Biochemist: The target is an archaeal ArsR family transcriptional regulator.

Target sequence: MQRKKYHPDAYLERKRNVIRGLKARTKILEVMGRANALTIKEVSGLAVLSYSTSRHHLRLLEDEQIVKRKGKRPYKWKITGKGQKRLNQLS

Starting minibinder: QENPFNITLEDAKEMLAEFGGDKSILKFAKILEKNGNLTPEEVKKIFEEIFGKPPPDAKDDPNFLIILAEIAKEIAKQQ

Folding the sequences together gives this model.
Amino acid sequence: MQRKKYHPDAYLERKRNVIRGLKARTKILEVMGRANALTIKEVSGLAVLSYSTSRHHLRLLEDEQIVKRKGKRPYKWKITGKGQKRLNQLS
Amino acid sequence: QENPFNITLEDAKEMLAEFGGDKSILKFAKILEKNGNLTPEEVKKIFEEIFGKPPPDAKDDPNFLIILAEIAKEIAKQQ
């Protein structure tokens, strides 16, 4: 199976999408897709990204409602259904 | 990619809560406030002493540690 270059939801609608950011958000979305909900530290460890990079991109994804945080500190972050709905509508 | 100018007080509280409870966070913040300008290595050592684990980004982003320290001092001032 040919590996996808970047996750479809890694492309932000309201931001310029540069390669480094697309790679980081792809790693984040891939690890979150395998989990129920993760803290930023858990995302950082699983995606092999710095804590600061993980926080930055989770906040960018949250601004577009692709992910959301829940609970109280440390928050658990979770993929919403928004990105999946867009993919289903396009197929 | 680093964004050292975009960390807030709430971001610092969220990160620290992954490592310890309110007492440990306050102790960390008070030590930083009392000791003035610390190097990344000094912040790392204090963090490890208080929380028992290395801080995030210690090898990858020494600026994160300095920014975290500056913001954590504000936690001490809220007491």

Structural biologist: All the structures and outcomes here are computed predictions, untested by experiment.

Biochemist: How would you characterise binding with Q1Y and E18L?

Structural biologist: Severely impaired, in the prediction, with no reliable binding pose. Binder Gln1 has no steady contact, but Glu18, in helix 1, hydrogen-bonds to target Thr39, Tyr51 and the Lys41 backbone. Leucine's side chain cannot make those bonds, which may explain the loss.

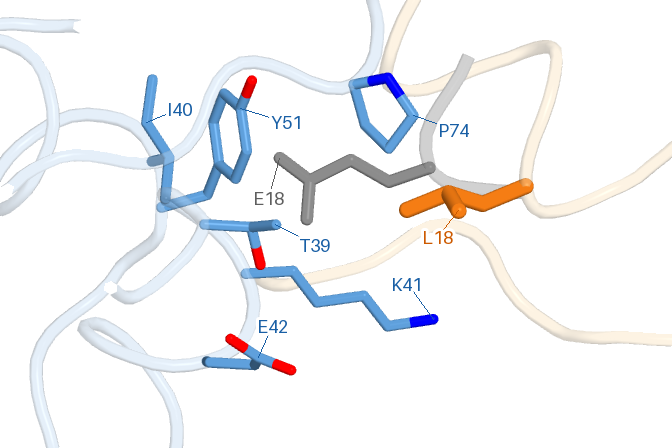
E18L near target Thr39, Lys41 and Tyr51, with the old side chain gray, the new orange and target residues blue. The close-ups each come from a single predicted structure, whose polar contacts are dashed; the discussion ignores those that don't recur across predictions.

Biochemist: How does D11E with F19L stack up against the incumbent, still our starting design?

Structural biologist: Far behind in predicted binding. Binder Asp11 forms salt bridges with target Arg55 and Arg59, while binder Phe19 rests against target Lys41. The edits preserve charge and hydrophobicity, yet the placement becomes uncertain, so reach or shape may matter.

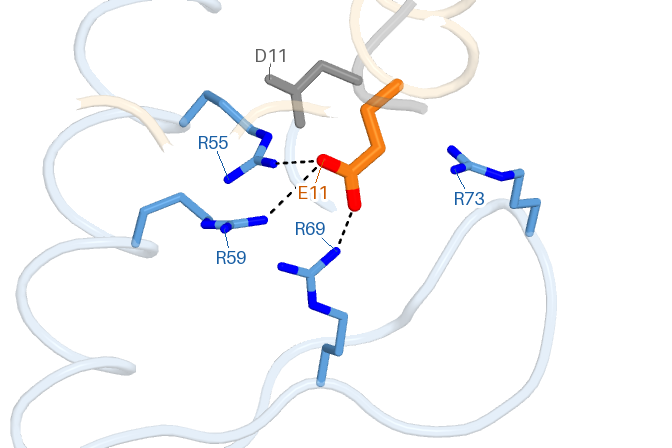
D11E with target Arg55 and Arg59.

Biochemist: Suppose I claim F5Y with D60Q binds better. Do you agree?

Structural biologist: Agreed, it is predicted to, and it becomes the incumbent. Neither original loop residue holds a steady contact. Now binder Tyr5 lies against target Ser52 and hydrogen-bonds through its backbone to target Arg55, while binder Gln60 grazes target Ser50. Binder Phe64 also settles onto target Tyr51 and Ser52, though binder Glu18 loses its bond to that tyrosine. The added packing plausibly helps, but neither edit can take sole credit.

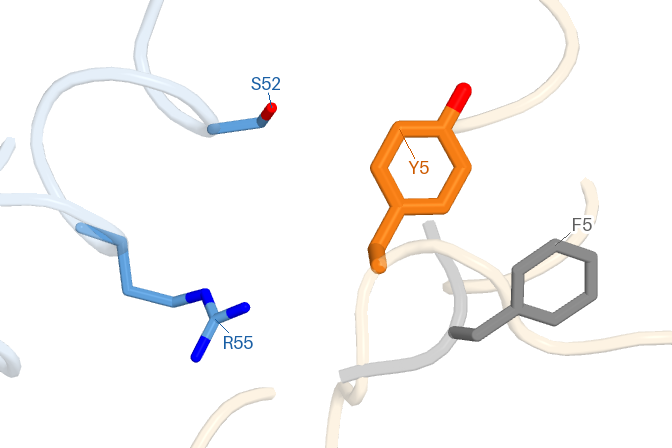
F5Y with target Ser52 and Arg55.

Biochemist: Evaluate Y5R with D57M: better, worse or equivalent?

Structural biologist: A much worse predicted binder, with no dependable pose. Binder Asp57, in a loop, hydrogen-bonds to the backbone of target Tyr51 and Ser52. Aspartate suits the exposed amides at a helix start, and methionine is a poor substitute. Binder Arg5 might also repel target Arg55.

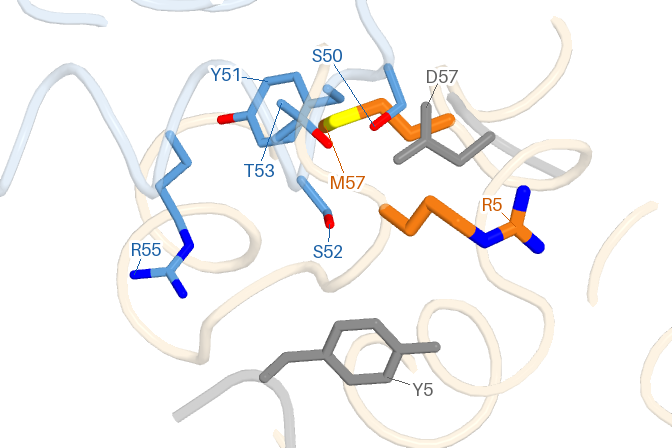
D57M and Y5R laid onto the earlier pose, with target Tyr51, Ser52 and Arg55.

Biochemist: Should I expect E18S with F64D to boost binding?

Structural biologist: No, expect a steep decline and an uncertain complex. Serine is probably too short to reach target Thr39 and Lys41 as binder Glu18 does. In binder helix 4, aspartate puts a charge where Phe64 covers target Tyr51 and Ser52.

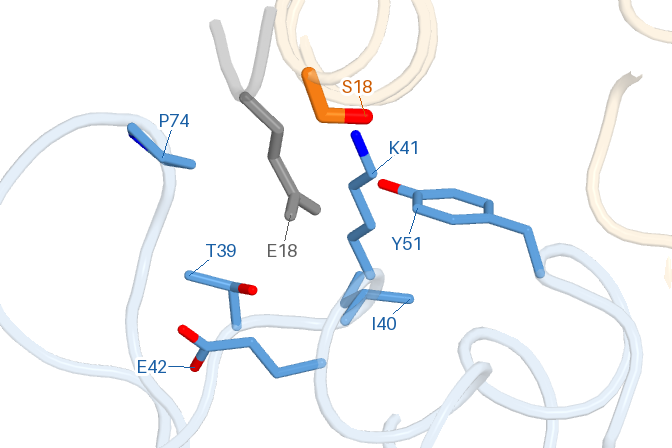
E18S with target Thr39, Lys41 and Pro74.

Biochemist: What happens to binding with E10D and D57Q?

Structural biologist: It is predicted to be badly impaired, with no clear docking position. Shortening binder Glu10 could strain its salt bridge to target Arg73. Glutamine, longer than binder Asp57 and neutral, may fit the target's Tyr51 and Ser52 backbone poorly.

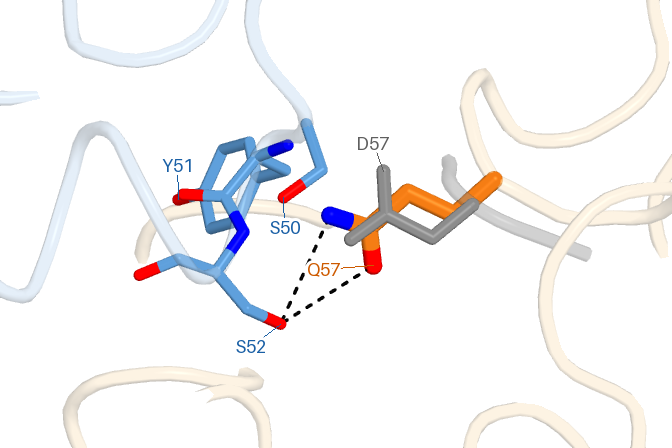
D57Q with target Ser50, Tyr51 and Ser52.

Biochemist: Where does Y5F with K13F stand against the incumbent?

Structural biologist: Far behind, as modelled, and it cannot be placed reliably. Binder Tyr5 loses its hydroxyl near target Ser52, and binder Lys13, which lies against target Arg73 despite their like charges, becomes aromatic. The starting design docks with Phe5, so I suspect K13F, but the edits aren't separated.

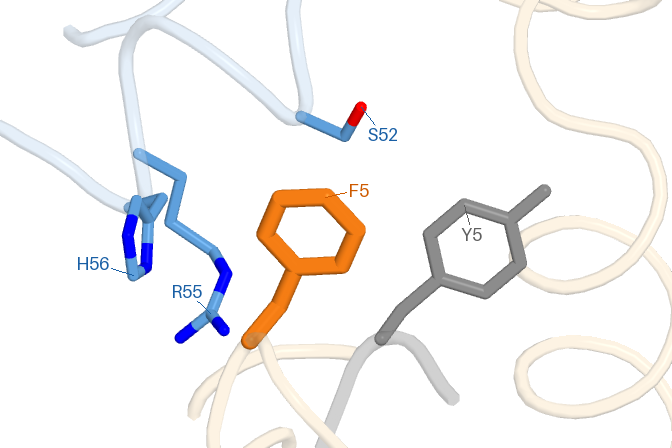
Y5F with target Ser52, Arg55 and His56.

Biochemist: Claim: P4E with K53M beats the incumbent. Agree or disagree?

Structural biologist: Disagree; predicted binding is worse. Binder Pro4 has no steady contact, whereas Glu4 hydrogen-bonds to target Thr53 and meets target His56. Binder Met53 removes a like charge near target Lys41 and only brushes it. Both changes look helpful, so the contacts don't explain the decline.

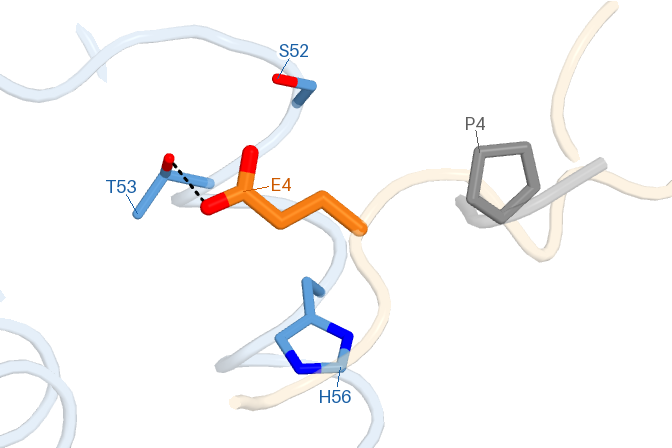
P4E with target Thr53 and His56, the old binder laid onto the new pose.

Biochemist: Is E14D with E18I better, worse or equivalent?

Structural biologist: Far worse by prediction, with no trustworthy pose. Binder Glu14 forms a salt bridge with target Arg69 and a hydrogen bond with Trp77, nestling against the target's Ile40, Arg73 and Tyr75. Aspartate may fall short of these partners, while isoleucine forfeits binder Glu18's hydrogen bonds.

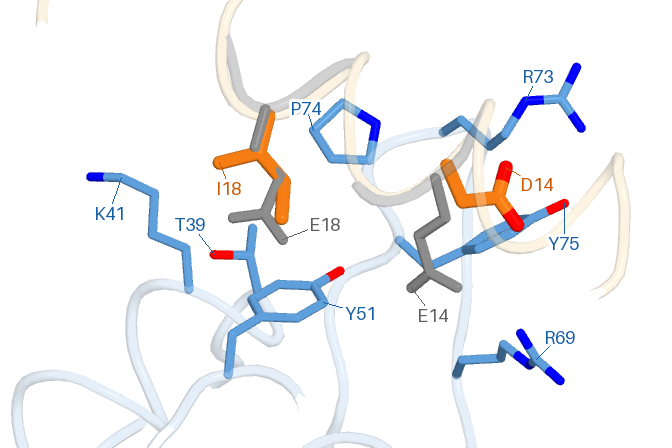
E14D and E18I laid onto the earlier pose, with target Thr39, Lys41, Arg69 and Tyr75.

Biochemist: Would F19D with P56F strengthen binding?

Structural biologist: No, a large drop is expected, and the pose is unresolved. Aspartate could in principle pair with target Lys41, but it removes binder Phe19's packing there. Replacing binder Pro56, which sits against target Tyr51, may also reshape the loop carrying binder Asp57.

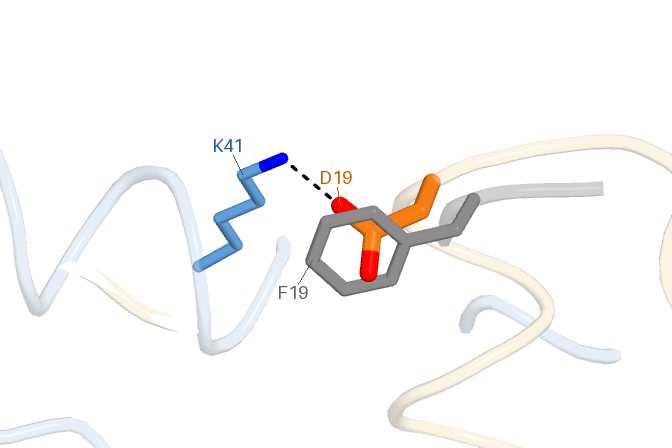
F19D with target Lys41.

Biochemist: Characterise the outcome of I7L with A17S.

Structural biologist: Improved predicted binding, so both edits carry forward. Binder Ile7 only skims target Arg55, whereas Leu7 packs against it. Binder Ser17 keeps alanine's contacts with target Arg73 and Pro74, and binder Glu10 gains a hydrogen bond to target Tyr75. Leucine's shape may suit the arginine better, though its contribution isn't isolated.

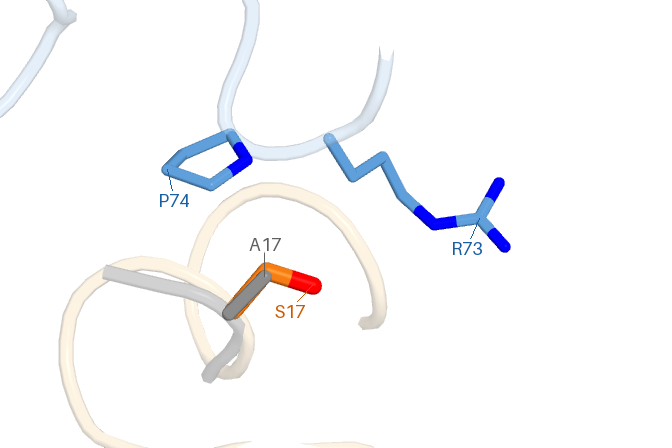
A17S with target Arg73 and Pro74.

Biochemist: How does D11E with F64V compare with this incumbent?

Structural biologist: Far behind on computed binding. Binder Glu11 keeps the salt bridge to target Arg55 and adds one to Arg59, but binder Val64 loses the ring's packing on target Tyr51 and Ser52. Other contacts shift, with binder Tyr5 losing its backbone bond. I infer that an extra salt bridge cannot offset these losses.

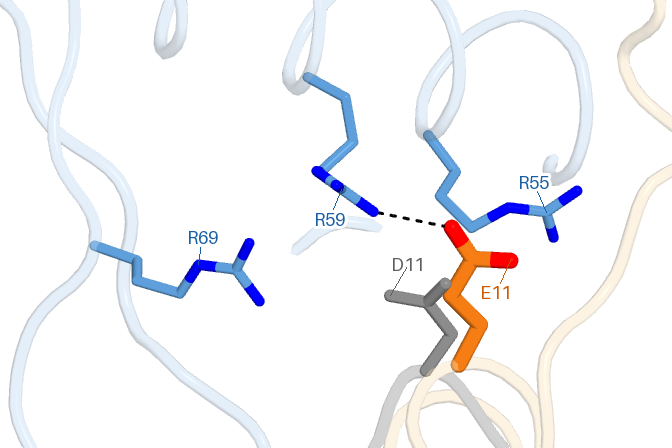
D11E with target Arg55, Arg59 and Arg69.

Biochemist: Would you agree that E14I with D57W binds better?

Structural biologist: No; it is predicted to bind far worse, without a credible pose. Isoleucine cannot reproduce binder Glu14's polar bonds to target Arg69 and Trp77, and tryptophan probably crowds binder Asp57's site beside target Ser50.

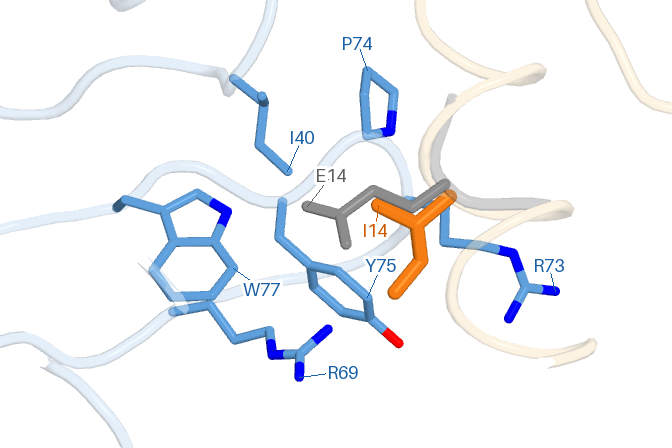
E14I laid onto the earlier pose, with target Arg69, Tyr75 and Trp77.

Biochemist: Your evaluation of S17D with D57I?

Structural biologist: A far worse binder in the prediction, with its placement in doubt. Aspartate at binder position 17 might attract target Arg73, but could fit poorly against target Pro74. Isoleucine cannot supply binder Asp57's hydrogen bonds to the target backbone.

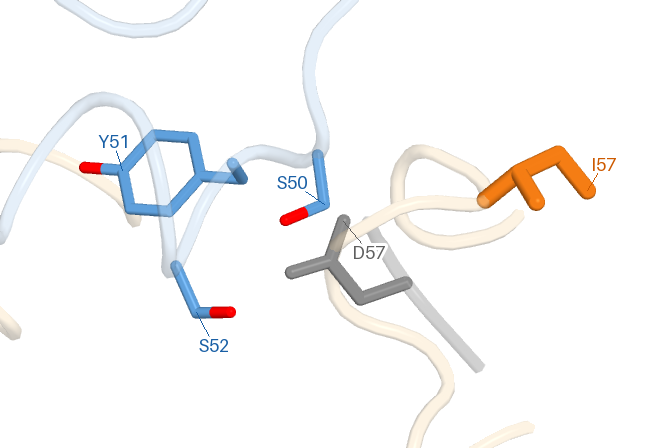
D57I laid onto the earlier pose, with target Ser50, Tyr51 and Ser52.

Biochemist: Should I expect a boost from Q60S with I67V?

Structural biologist: Yes, a boost is predicted, making this the incumbent. Binder Ser60 gives up glutamine's faint touch on target Ser50, and binder position 67 has no steady target contact before or after. Binder Glu10 even loses its bond to target Tyr75, so the contacts leave this gain unexplained.

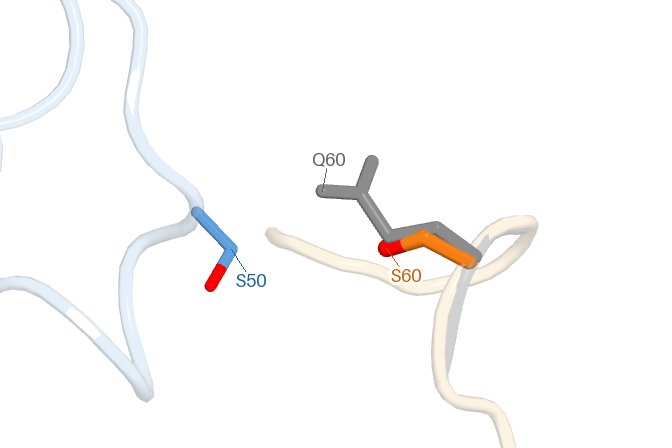
Q60S with target Ser50.

Biochemist: What is the binding outcome of E14Y with D57Y?

Structural biologist: Heavily impaired, as computed, with no convincing arrangement. Bulky neutral rings replace the binder carboxylates that engage target Arg69 and the target's Tyr51 and Ser52 backbone, probably sacrificing both charge and fit.

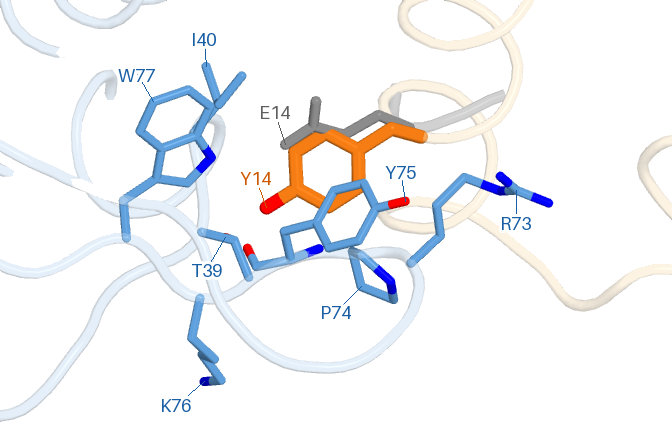
E14Y laid onto the earlier pose, with target Ile40, Arg73, Tyr75 and Trp77.

Biochemist: How does E10D with F64D measure up?

Structural biologist: Far behind the incumbent in predicted binding. Binder Asp10 retains the salt bridge to target Arg73 and adds one to Arg69. However, binder Asp64 loses hold of target Tyr51 and Ser52, and binder Tyr5 and Asn6 lose their backbone bonds to target Arg55. Again, added charge pairing seems insufficient compensation.

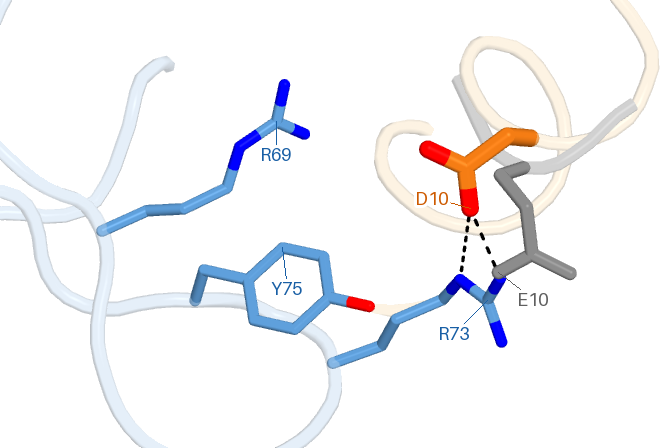
E10D with target Arg69, Arg73 and Tyr75.

Biochemist: Which design is best overall?

Structural biologist: The one carrying F5Y, I7L, A17S, D60S and I67V, which ranks far above the start in predicted binding and has a confidently modelled interface.

Its sequence: QENPYNLTLEDAKEMLSEFGGDKSILKFAKILEKNGNLTPEEVKKIFEEIFGKPPPDAKSDPNFLIVLAEIAKEIAKQQ

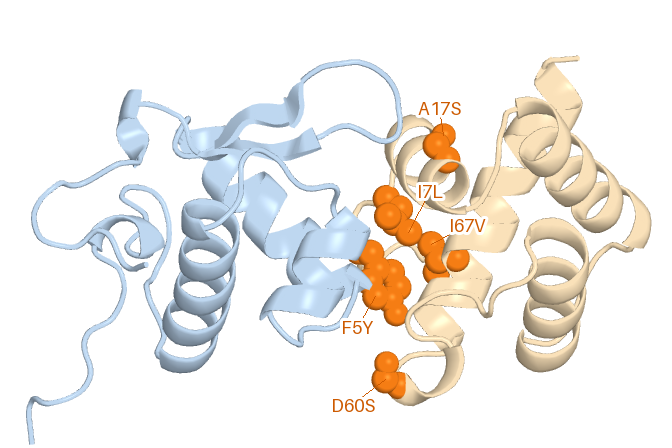
The final complex, with the target pale blue, the binder pale orange and side chains differing from the start as orange spheres.

Biochemist: What does this target want from a binder?

Structural biologist: The predictions favor an acidic helix 1 facing the target's basic residues. Binder Glu10 pairs with target Arg73, binder Asp11 with target Arg55 and Arg59, and binder Glu14 with target Arg69 and Trp77. Binder Glu18 reaches target Thr39 and the nearby backbone, while the binder's short Asp57 meets the backbone of target Tyr51 and Ser52.

Around these, they favor packing: binder Met15, Pro56 and aromatic Phe64 on target Tyr51, binder Phe19 on target Lys41, and a small residue at binder position 17 by target Pro74. Binder Leu7 and the backbone of Tyr5 and Asn6 hold target Arg55.

They argue against replacing binder Glu14, Glu18, Phe19, Asp57 or Phe64, or trading packing for extra salt bridges. Because the edits come in pairs, each single-position preference remains an inference.